# Designing a minibinder against CheD

The target is the probable chemoreceptor glutamine deamidase CheD from Acidihalobacter.

Target sequence: MNAENWRRYDIFLNPGEFFFGGEDVRVKTILGSCVAVTLWHPQLHIGGMGHFMLPSRGRGSPRQDDTAWDGKYADEMMHLFMEAIRSAQTRPRDYEIKLFGGGNMFPGLRSHSTQGGVSARNVHAARALMAAYAFKVAGEHLGGEGHRSLVFDLADGAVYLSYRSAITRGDR

Starting binder: REITIILRFGKGKKPDVLIARIKNADEKLEEVRKRFKKHMGAEDIEKEIKKIRKIVKRLSKSKKRAIFSRSLSPSISVEIEVR

Predicted structure:
Amino acid sequence: MNAENWRRYDIFLNPGEFFFGGEDVRVKTILGSCVAVTLWHPQLHIGGMGHFMLPSRGRGSPRQDDTAWDGKYADEMMHLFMEAIRSAQTRPRDYEIKLFGGGNMFPGLRSHSTQGGVSARNVHAARALMAAYAFKVAGEHLGGEGHRSLVFDLADGAVYLSYRSAITRGDR
Amino acid sequence: REITIILRFGKGKKPDVLIARIKNADEKLEEVRKRFKKHMGAEDIEKEIKKIRKIVKRLSKSKKRAIFSRSLSPSISVEIEVR
């Protein structure tokens, strides 16, 4: 076995971080109420992950023309993905999207908000943005209670999920 | 191979945009540290330099184009690109 054929590089994403790259990378993250969006090109084996914390900045927080998009916000995370997609000379429809996270970290509390808690708003935003951008959603593991841990393998598009009640492995 | 580190400071008012081109990023991380000194304390600087060095090291070994982006605070962001 050629050592170069099996070189894998791990990139860990904290909340608000974004990565887009090639098949020699595994992208890892841990999710509470935040959502991770995975993007994978089945033919080119490129893609990435974004880890957002909130749906949007809200009103009254304008951006400057040349300010970088902030991955803490779902709507801005989409722009990071779109820039990477265009730079790779690909199209949004070429990618498989998967969505993870949005766990309720306070399961004993009843929500009294008409908008729901942060986790529910993030799940809604993720789904709405995928629809608005016409991305092909290939899978979801959203909502529920507790933490998720992910390993996204860009070589084959597999996402290995560990969730408080189950652990999913790519060899299954 | 060229790695570009883009540092942005401030938003919404009078944003500070600092763009640095770094070849041999380990040697250039002192320039990044100097720029962070105006915006954060020493402990936070060392955390961010360690993260940046790790990402740069990973990306410098990749044969593929890659982009990493991170918001360090409401007013500070880092983008690392390998072409």
């Amino acid at each position: 076995m050629n050592a170069e054929n099996w070189r894998r590089y791990d990139i860990f994403l904290n909340p608000g971080e974004f990565f887009f790259g090639g098949e020699d990378v595994r992208v890892k993250t841990i999710l509470g109420s935040c959502v991770a969006v995975t993007l994978w090109h089945p033919q080119l084996h490129i893609g990435g992950m974004g880890h957002f914390m909130l749906p949007s900045r809200g009103r009254g927080s304008p951006r400057q023309d040349d300010t970088a998009w902030d991955g803490k916000y779902a709507d801005e995370m989409m722009h990071l993905f779109m820039e990477a997609i265009r730079s790779a000379q690909t199209r949004p429809r070429d990618y498989e999207i998967k969505l993870f996270g949005g766990g309720n970290m306070f399961p004993g509390l009843r929500s009294h908000s008409t908008q729901g808690g942060v986790s529910a708003r993030n799940v809604h935003a993720a789904r709405a943005l995928m629809a608005a951008y016409a991305f092909k959603v290939a899978g979801e593991h959203l909502g529920g209670e507790g933490h998720r841990s992910l390993v996204f393998d860009l070589a084959d598009g597999a996402v290995y999920l560990s969730y408080r009640s189950a652990i999913t492995r790519g060899d299954r | 191979r060229e790695i570009t580190i883009i540092l942005r400071f401030g938003k919404g008012k009078k944003p500070d945009v600092l763009i640095a081109r770094i070849k041999n990023a380990d040697e250039k991380l002192e320039e990044v540290r100097k720029r962070f000194k105006k915006h954060m304390g020493a402990e936070d600087i060392e955390k961010e330099i360690k993260k940046i060095r790790k990402i740069v090291k990973r990306l410098s070994k990749s044969k593929k184009r890659a982009i990493f982006s991170r918001s360090l605070s409401p007013s500070i962001s880092v983008e690392i690109e390998v072409r």

All structures and binding effects described here come from computation, not measurement.

## Helix 2, the strands and their loops

Is mutating binder arginine 58 to leucine and phenylalanine 68 to histidine deleterious to binding? Arg58, in helix 2, rests on target Ile11, while Phe68, in strand 3, lies against target Ile11, Leu13 and Glu17.

Yes, it is predicted to be deleterious, and the starting design remains the incumbent, the best so far. The candidate cannot be placed reliably on the target. A polar histidine may suit the hydrophobic patch poorly, but either mutation could be responsible.

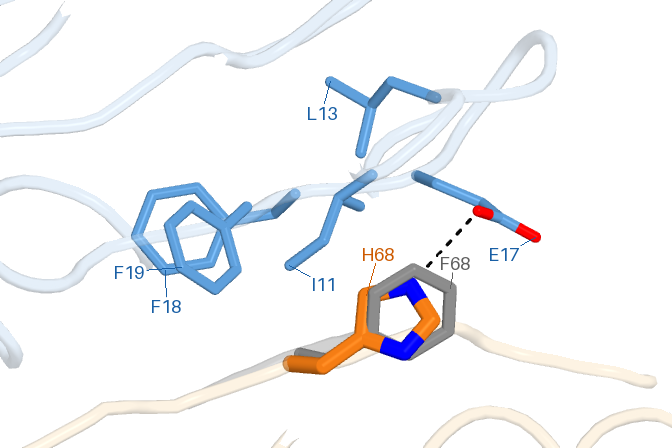
Binder phenylalanine 68 (gray) to histidine (orange), with target Ile11, Leu13, Glu17, Phe18 and Phe19 in blue. Dashes in these pictures mark polar contacts in a single prediction; some don't hold up in repeat predictions, and the text doesn't count them.

Is binding diminished when binder valine 17 changes to leucine and proline 74 to alanine? Neither Val17, in strand 2, nor Pro74, in a loop, keeps a consistent contact with the target.

No, predicted binding is essentially undiminished, and the incumbent stays. Leu17 makes no lasting contact and Ala74 only grazes target Arg57, so the interface appears little altered.

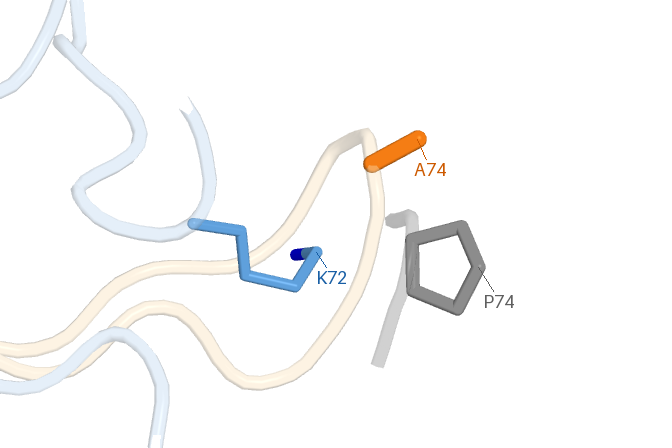
Binder proline 74 to alanine, with target Lys72.

Is there any binding benefit from mutating binder arginine 70 to lysine and serine 71 to arginine, both in strand 3? Arg70 lies against target Glu17 and forms a salt bridge with it. Ser71 touches and hydrogen-bonds to target Asp70.

None: the pair is a large predicted liability and is dropped. No trustworthy bound structure emerges. Both new side chains are positive and the target residues here are acidic, so matching charges alone seems insufficient.

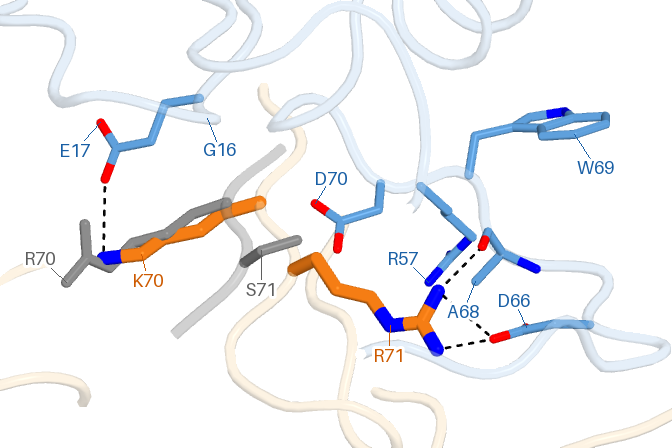
Binder serine 71 to arginine and arginine 70 to lysine, with target residues including Glu17, Arg57 and Asp70.

Is mutating binder lysine 63 to arginine deleterious? Lys63, in the loop after helix 2, only brushes target Glu4 and Asp24.

No, it is predicted to be advantageous, and this candidate becomes the incumbent. Arg63 rests against target Asn5. Binder Leu59 moves from target Phe19 to Tyr9, where binder Ser62 also gains a contact and binder Lys61 loses one. The gain may come from this resettling of the helix end and loop.

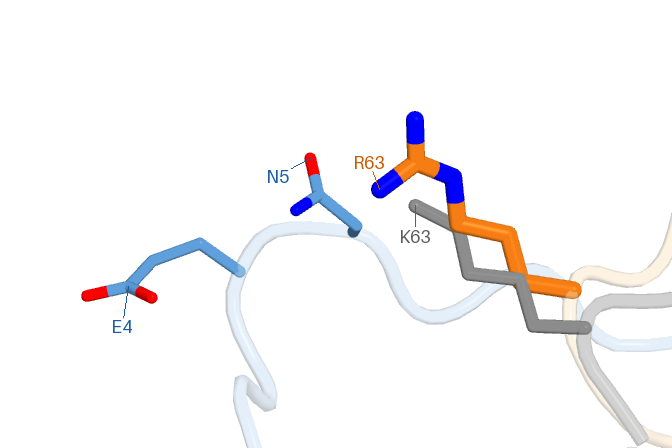
Binder lysine 63 to arginine, with target Glu4 and Asn5.

Is binding diminished in the candidate that changes binder aspartate 16 to glutamate, asparagine 24 to aspartate, arginine 58 to lysine and serine 71 to arginine? Asp16, in strand 2, and Asn24, in a loop, have no regular target partner. Arg58 touches target Ile11, and Ser71 hydrogen-bonds to target Asp70.

No, modelled binding is enhanced, and all four mutations are carried forward. Lys58 keeps the contact with target Ile11 and adds a hydrogen bond to the backbone of target Asp10. Arg71 forms a salt bridge with target Asp70 and a hydrogen bond to the backbone of target Ala68, although it approaches the positive target Arg57. The other two positions remain unengaged. The new polar bonds plausibly help, but no single mutation can take the credit.

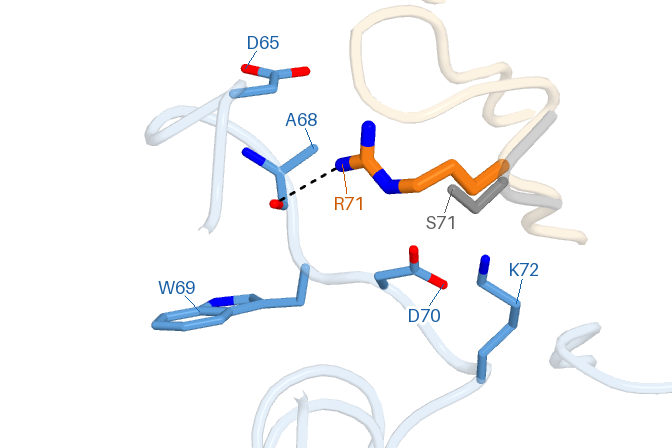
Binder serine 71 to arginine, with target Asp65, Ala68, Trp69, Asp70 and Lys72.

## The strand pairing and its surroundings

Does binding benefit from mutating binder lysine 11 to arginine and alanine 66 to isoleucine? Lys11, in a loop, shares a backbone hydrogen bond with target Gln64, and Ala66, in strand 3, sits against target Phe19.

No, the computed result is a severe liability, and the incumbent stands. The candidate has no dependable placement. A bulky, branched isoleucine might crowd target Phe19 and disturb the adjacent backbone pairing of binder Ile67 with target Phe20, though the loop mutation cannot be excluded.

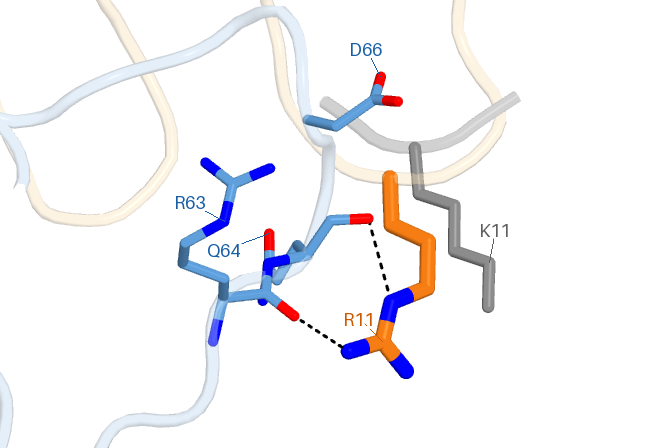
Binder lysine 11 to arginine, with target Arg63, Gln64 and Asp66.

Is mutating binder serine 77 to threonine deleterious? Ser77, in strand 4, makes only glancing contact with target Ala68.

Yes, the prediction is deleterious, so serine stays. Thr77 has no persistent target contact, and binder Lys64 loses its salt bridge to target Glu23. Binder Arg71 loses its hydrogen bond to target Ala68 and now lies near target Lys72 instead of Arg57. The extra methyl group may shift how the binder sits, with effects well beyond its own position.

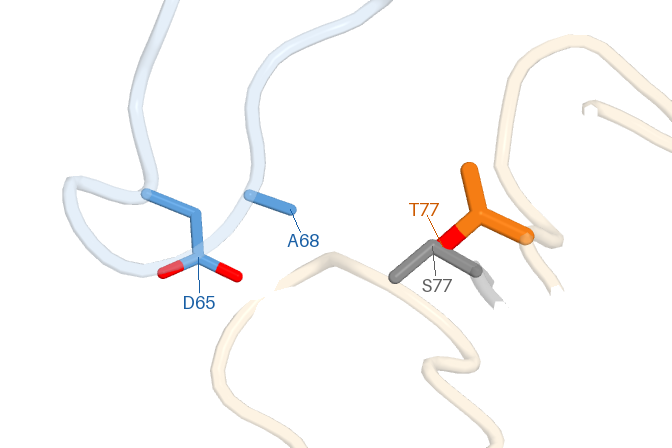
Binder serine 77 to threonine, with target Asp65 and Ala68.

Is binding diminished by mutating binder serine 62 to phenylalanine, arginine 63 to serine, arginine 65 to lysine and phenylalanine 68 to tyrosine? In the incumbent's loop, Ser62 touches target Tyr9 and hydrogen-bonds to target Asp24, Arg63 rests on target Trp6, and Arg65 hydrogen-bonds to target Ser87. Phe68 lies against target Leu13, Glu17 and Phe19.

Yes, predicted binding is greatly diminished, and the candidate is set aside. Yet every new residue finds partners. Phe62 meets target Tyr9, Phe19 and Val25, Ser63 hydrogen-bonds to target Asp24, and Lys65 to target Ser87. Tyr68 covers target Ile11, Leu13 and Glu17, hydrogen-bonding to the last.

Elsewhere, binder Lys58 leaves target Ile11 and binder Lys64 loses its bridge to target Glu23. Binder Leu59 returns to target Phe19, and binder Lys61 to target Tyr9. This rearrangement may cost more than the new contacts supply.

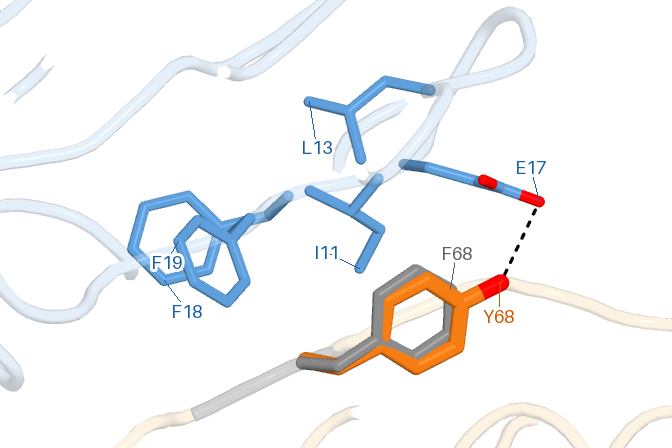
Binder phenylalanine 68 to tyrosine, with target Ile11, Leu13, Glu17, Phe18 and Phe19.

Is there any benefit from mutating binder valine 17 to leucine on its own? This strand 2 valine has no stable contact with the target.

None: it is a predicted liability, and valine is kept. Leu17 does not engage the target either, so the contacts do not explain the result.

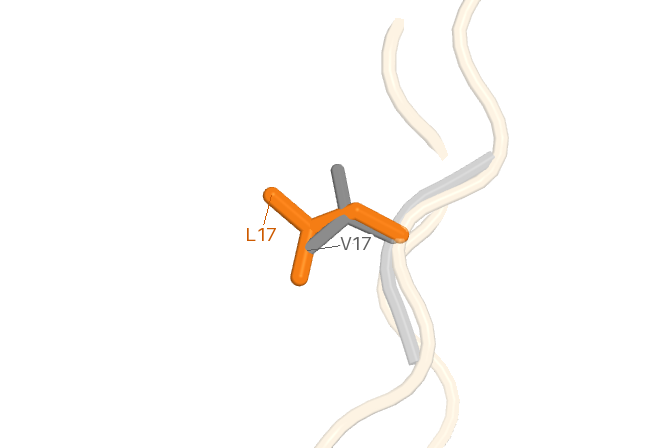
Binder valine 17 to leucine, with no target residue near enough to draw.

## Strand 3 beside target Glu17 and Asp70

Is mutating binder arginine 70 to alanine and arginine 71 to glutamate deleterious? These arginines form salt bridges with target Glu17 and Asp70, respectively, and Arg71 also bonds to the backbone of target Ala68.

Yes, it is computed to be deleterious, and the incumbent holds. Ala70 still touches target Glu17 but has no charge to offer it. Glu71 finds a salt bridge with target Lys72, yet sits close to the negative target Asp70. The lost bridges and this repulsion probably outweigh the new pairing.

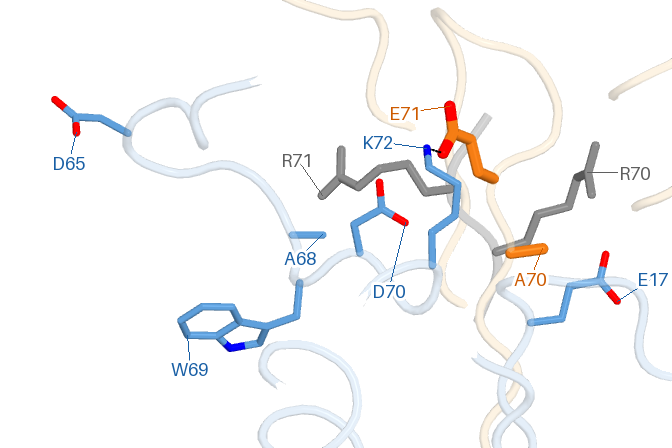
Binder arginine 71 to glutamate and arginine 70 to alanine, with target residues including Glu17, Asp70 and Lys72.

Is binding diminished when binder arginine 71 changes to methionine and serine 75 to asparagine? Arg71 bonds to target Asp70 and Ala68 but lies near the like charge of target Arg57. Ser75, in a loop, has no regular target contact.

No, binding is expected to be enhanced, and this candidate is the new incumbent. Met71 rests against target Asp70, while Asn75 stays unengaged. A neutral side chain may preserve useful packing while relieving repulsion from target Arg57, though its effect is not separated from that of Asn75.

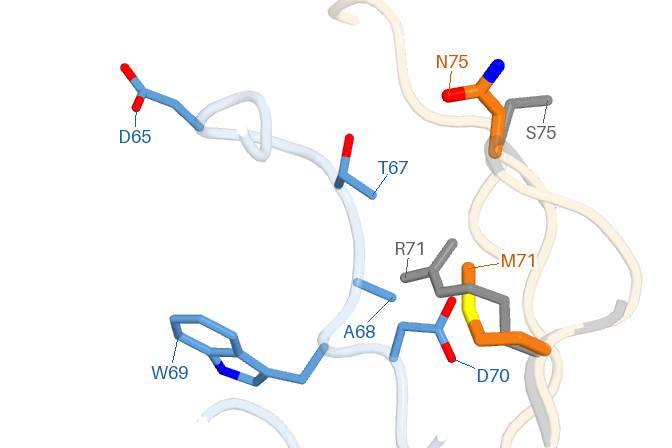
Binder arginine 71 to methionine and serine 75 to asparagine, with target residues including Ala68, Trp69 and Asp70.

Does any benefit come from mutating binder serine 62 to phenylalanine, arginine 63 to tyrosine, serine 69 to tryptophan and arginine 70 to asparagine? Ser62 and the backbone of Arg63 hydrogen-bond to target Asp24, and these residues touch target Tyr9 and Trp6, respectively. Ser69 lies against target Phe18 and pairs with its backbone, while Arg70 bridges to target Glu17.

None: the set is a major predicted liability and is discarded. Its position on the target is uncertain. Large rings in place of serines may obstruct the close fit, and asparagine cannot form a salt bridge, but the causes cannot be separated.

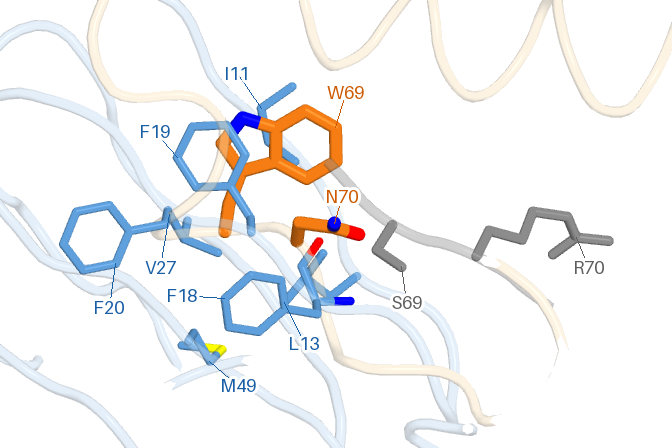
Binder serine 69 to tryptophan and arginine 70 to asparagine, overlaid on the earlier design's pose, with target residues including Phe18, Phe19 and Phe20.

Is mutating binder arginine 63 to lysine and methionine 71 to proline deleterious? Arg63 touches target Trp6 and bonds through its backbone to target Asp24. Met71 touches target Asp70.

No, it is modelled as advantageous, and both mutations enter the incumbent. Lys63 only skims target Asp24, whereas Pro71 nestles against target Gly16, Glu17 and Asp70. Binder Phe68 gains contact with target Ile11, and binder Lys64 loses its packing against target Glu23. Proline's compact, rigid ring may fit this spot and steady the strand's end, although it is not tested alone.

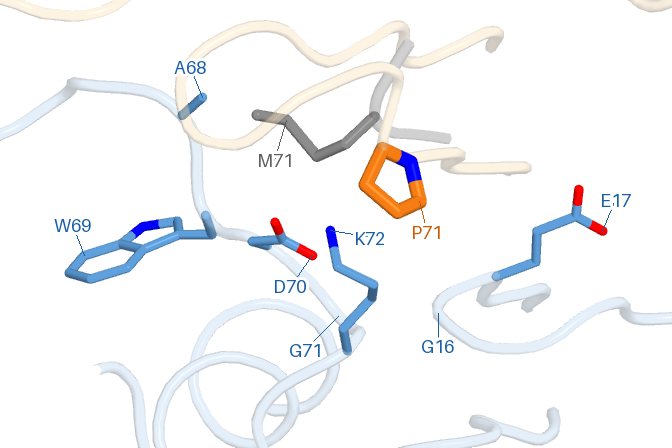
Binder methionine 71 to proline, with target residues including Gly16, Glu17 and Asp70.

Is binding diminished by mutating binder glycine 10 to isoleucine and proline 71 to arginine? Gly10, in a loop, lightly touches target Thr67 and Ala68, and Pro71 sits against target Gly16, Glu17 and Asp70.

Yes, predicted binding is sharply diminished, and the incumbent is retained. Ile10 meets target Thr67. Arg71 restores the bonds to target Asp70 and Ala68, but again approaches target Arg57, and binder Phe68 leaves target Ile11. Since Arg71 appears in an earlier improvement, the damage may reflect losing proline's fit, glycine's backbone freedom, or both.

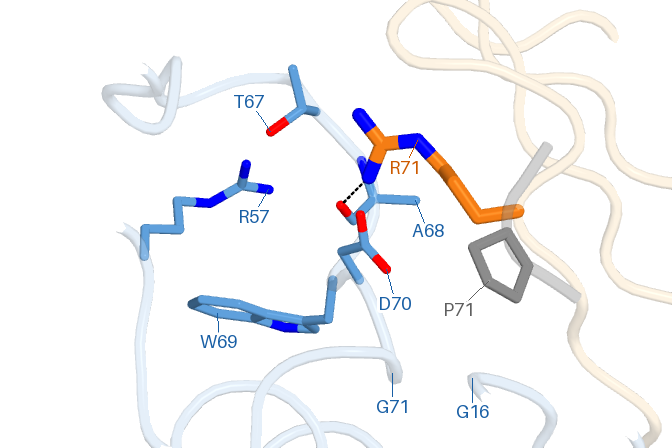
Binder proline 71 to arginine, with target residues including Gly16, Arg57, Ala68 and Asp70.

Is there any binding benefit from mutating binder lysine 63 to arginine and arginine 70 to lysine? Lys63 just reaches target Asp24, and Arg70 lies against target Glu17 in a salt bridge.

Neither benefit nor harm is predicted, so the incumbent stays. Each new residue reproduces the old one's contacts. Binder Lys51 gains bonds to target Glu17 and the backbone of target Phe12. Binder Ile55 replaces Phe68 against target Ile11, and binder Leu59 leaves target Tyr9. These shifts may cancel out. Lysine at binder position 70 appears tolerable here, despite the poor earlier result alongside Arg71.

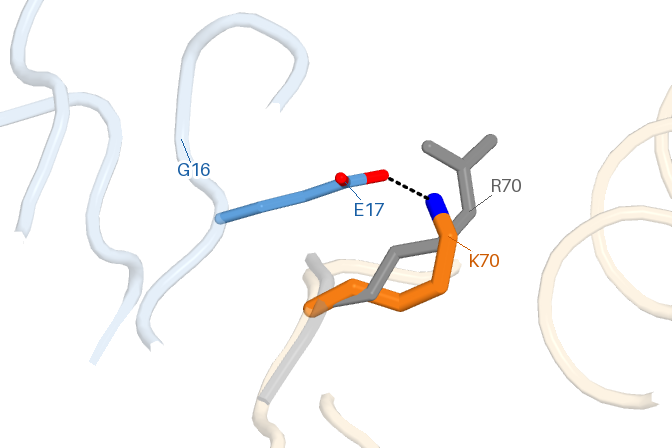
Binder arginine 70 to lysine, with target Gly16 and Glu17.

## The interface as a whole

The best design is the candidate that introduces Pro71, and it is predicted to bind far better than the start, with a confidently modelled interface. It carries aspartate 16 to glutamate, asparagine 24 to aspartate, arginine 58 to lysine, serine 71 to proline and serine 75 to asparagine. Position 63 is lysine again.

Final binder: REITIILRFGKGKKPEVLIARIKDADEKLEEVRKRFKKHMGAEDIEKEIKKIRKIVKKLSKSKKRAIFSRPLSPNISVEIEVR

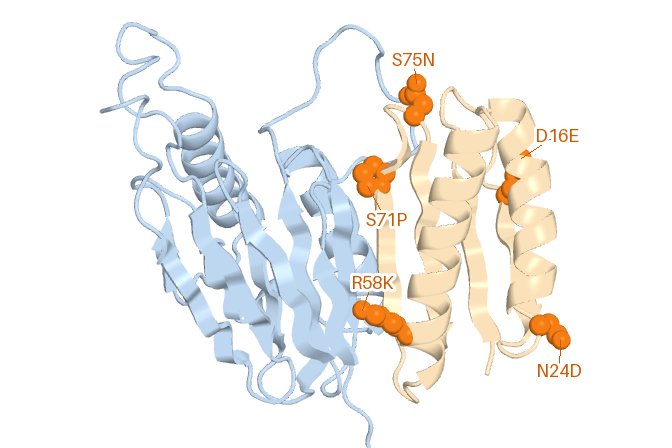
The final complex, with the target pale blue, the binder pale orange and side chains that differ from the start as orange spheres.

The predictions favor a binder whose strand 3 pairs with the target's strand, through backbone bonds from binder Ile67 and Ser69 to target Phe20 and Phe18. Along that binder strand, they favor small residues at 66 and 69, phenylalanine at 68 against target Ile11 and Leu13, and a positive side chain at 70 for target Glu17. At 71 they favor neutral packing, with proline in the best design.

Around this core, the favored design has binder Lys58 at target Asp10 and Ile11, binder Leu59 on target Tyr9, and a small, polar binder Ser62 bonding to target Asp24. Binder Lys64 pairs with target Glu23, and binder Arg65 with target Ser87.

The predictions disfavor binders with bulky residues at 62, 66 or 69, histidine or tyrosine at 68, an uncharged residue at 70, glutamate at 71 or isoleucine at 10, though all of these come from combined mutations. Threonine at 77 and leucine at 17 each lower predicted binding alone, so even conservative changes with little target contact deserve caution.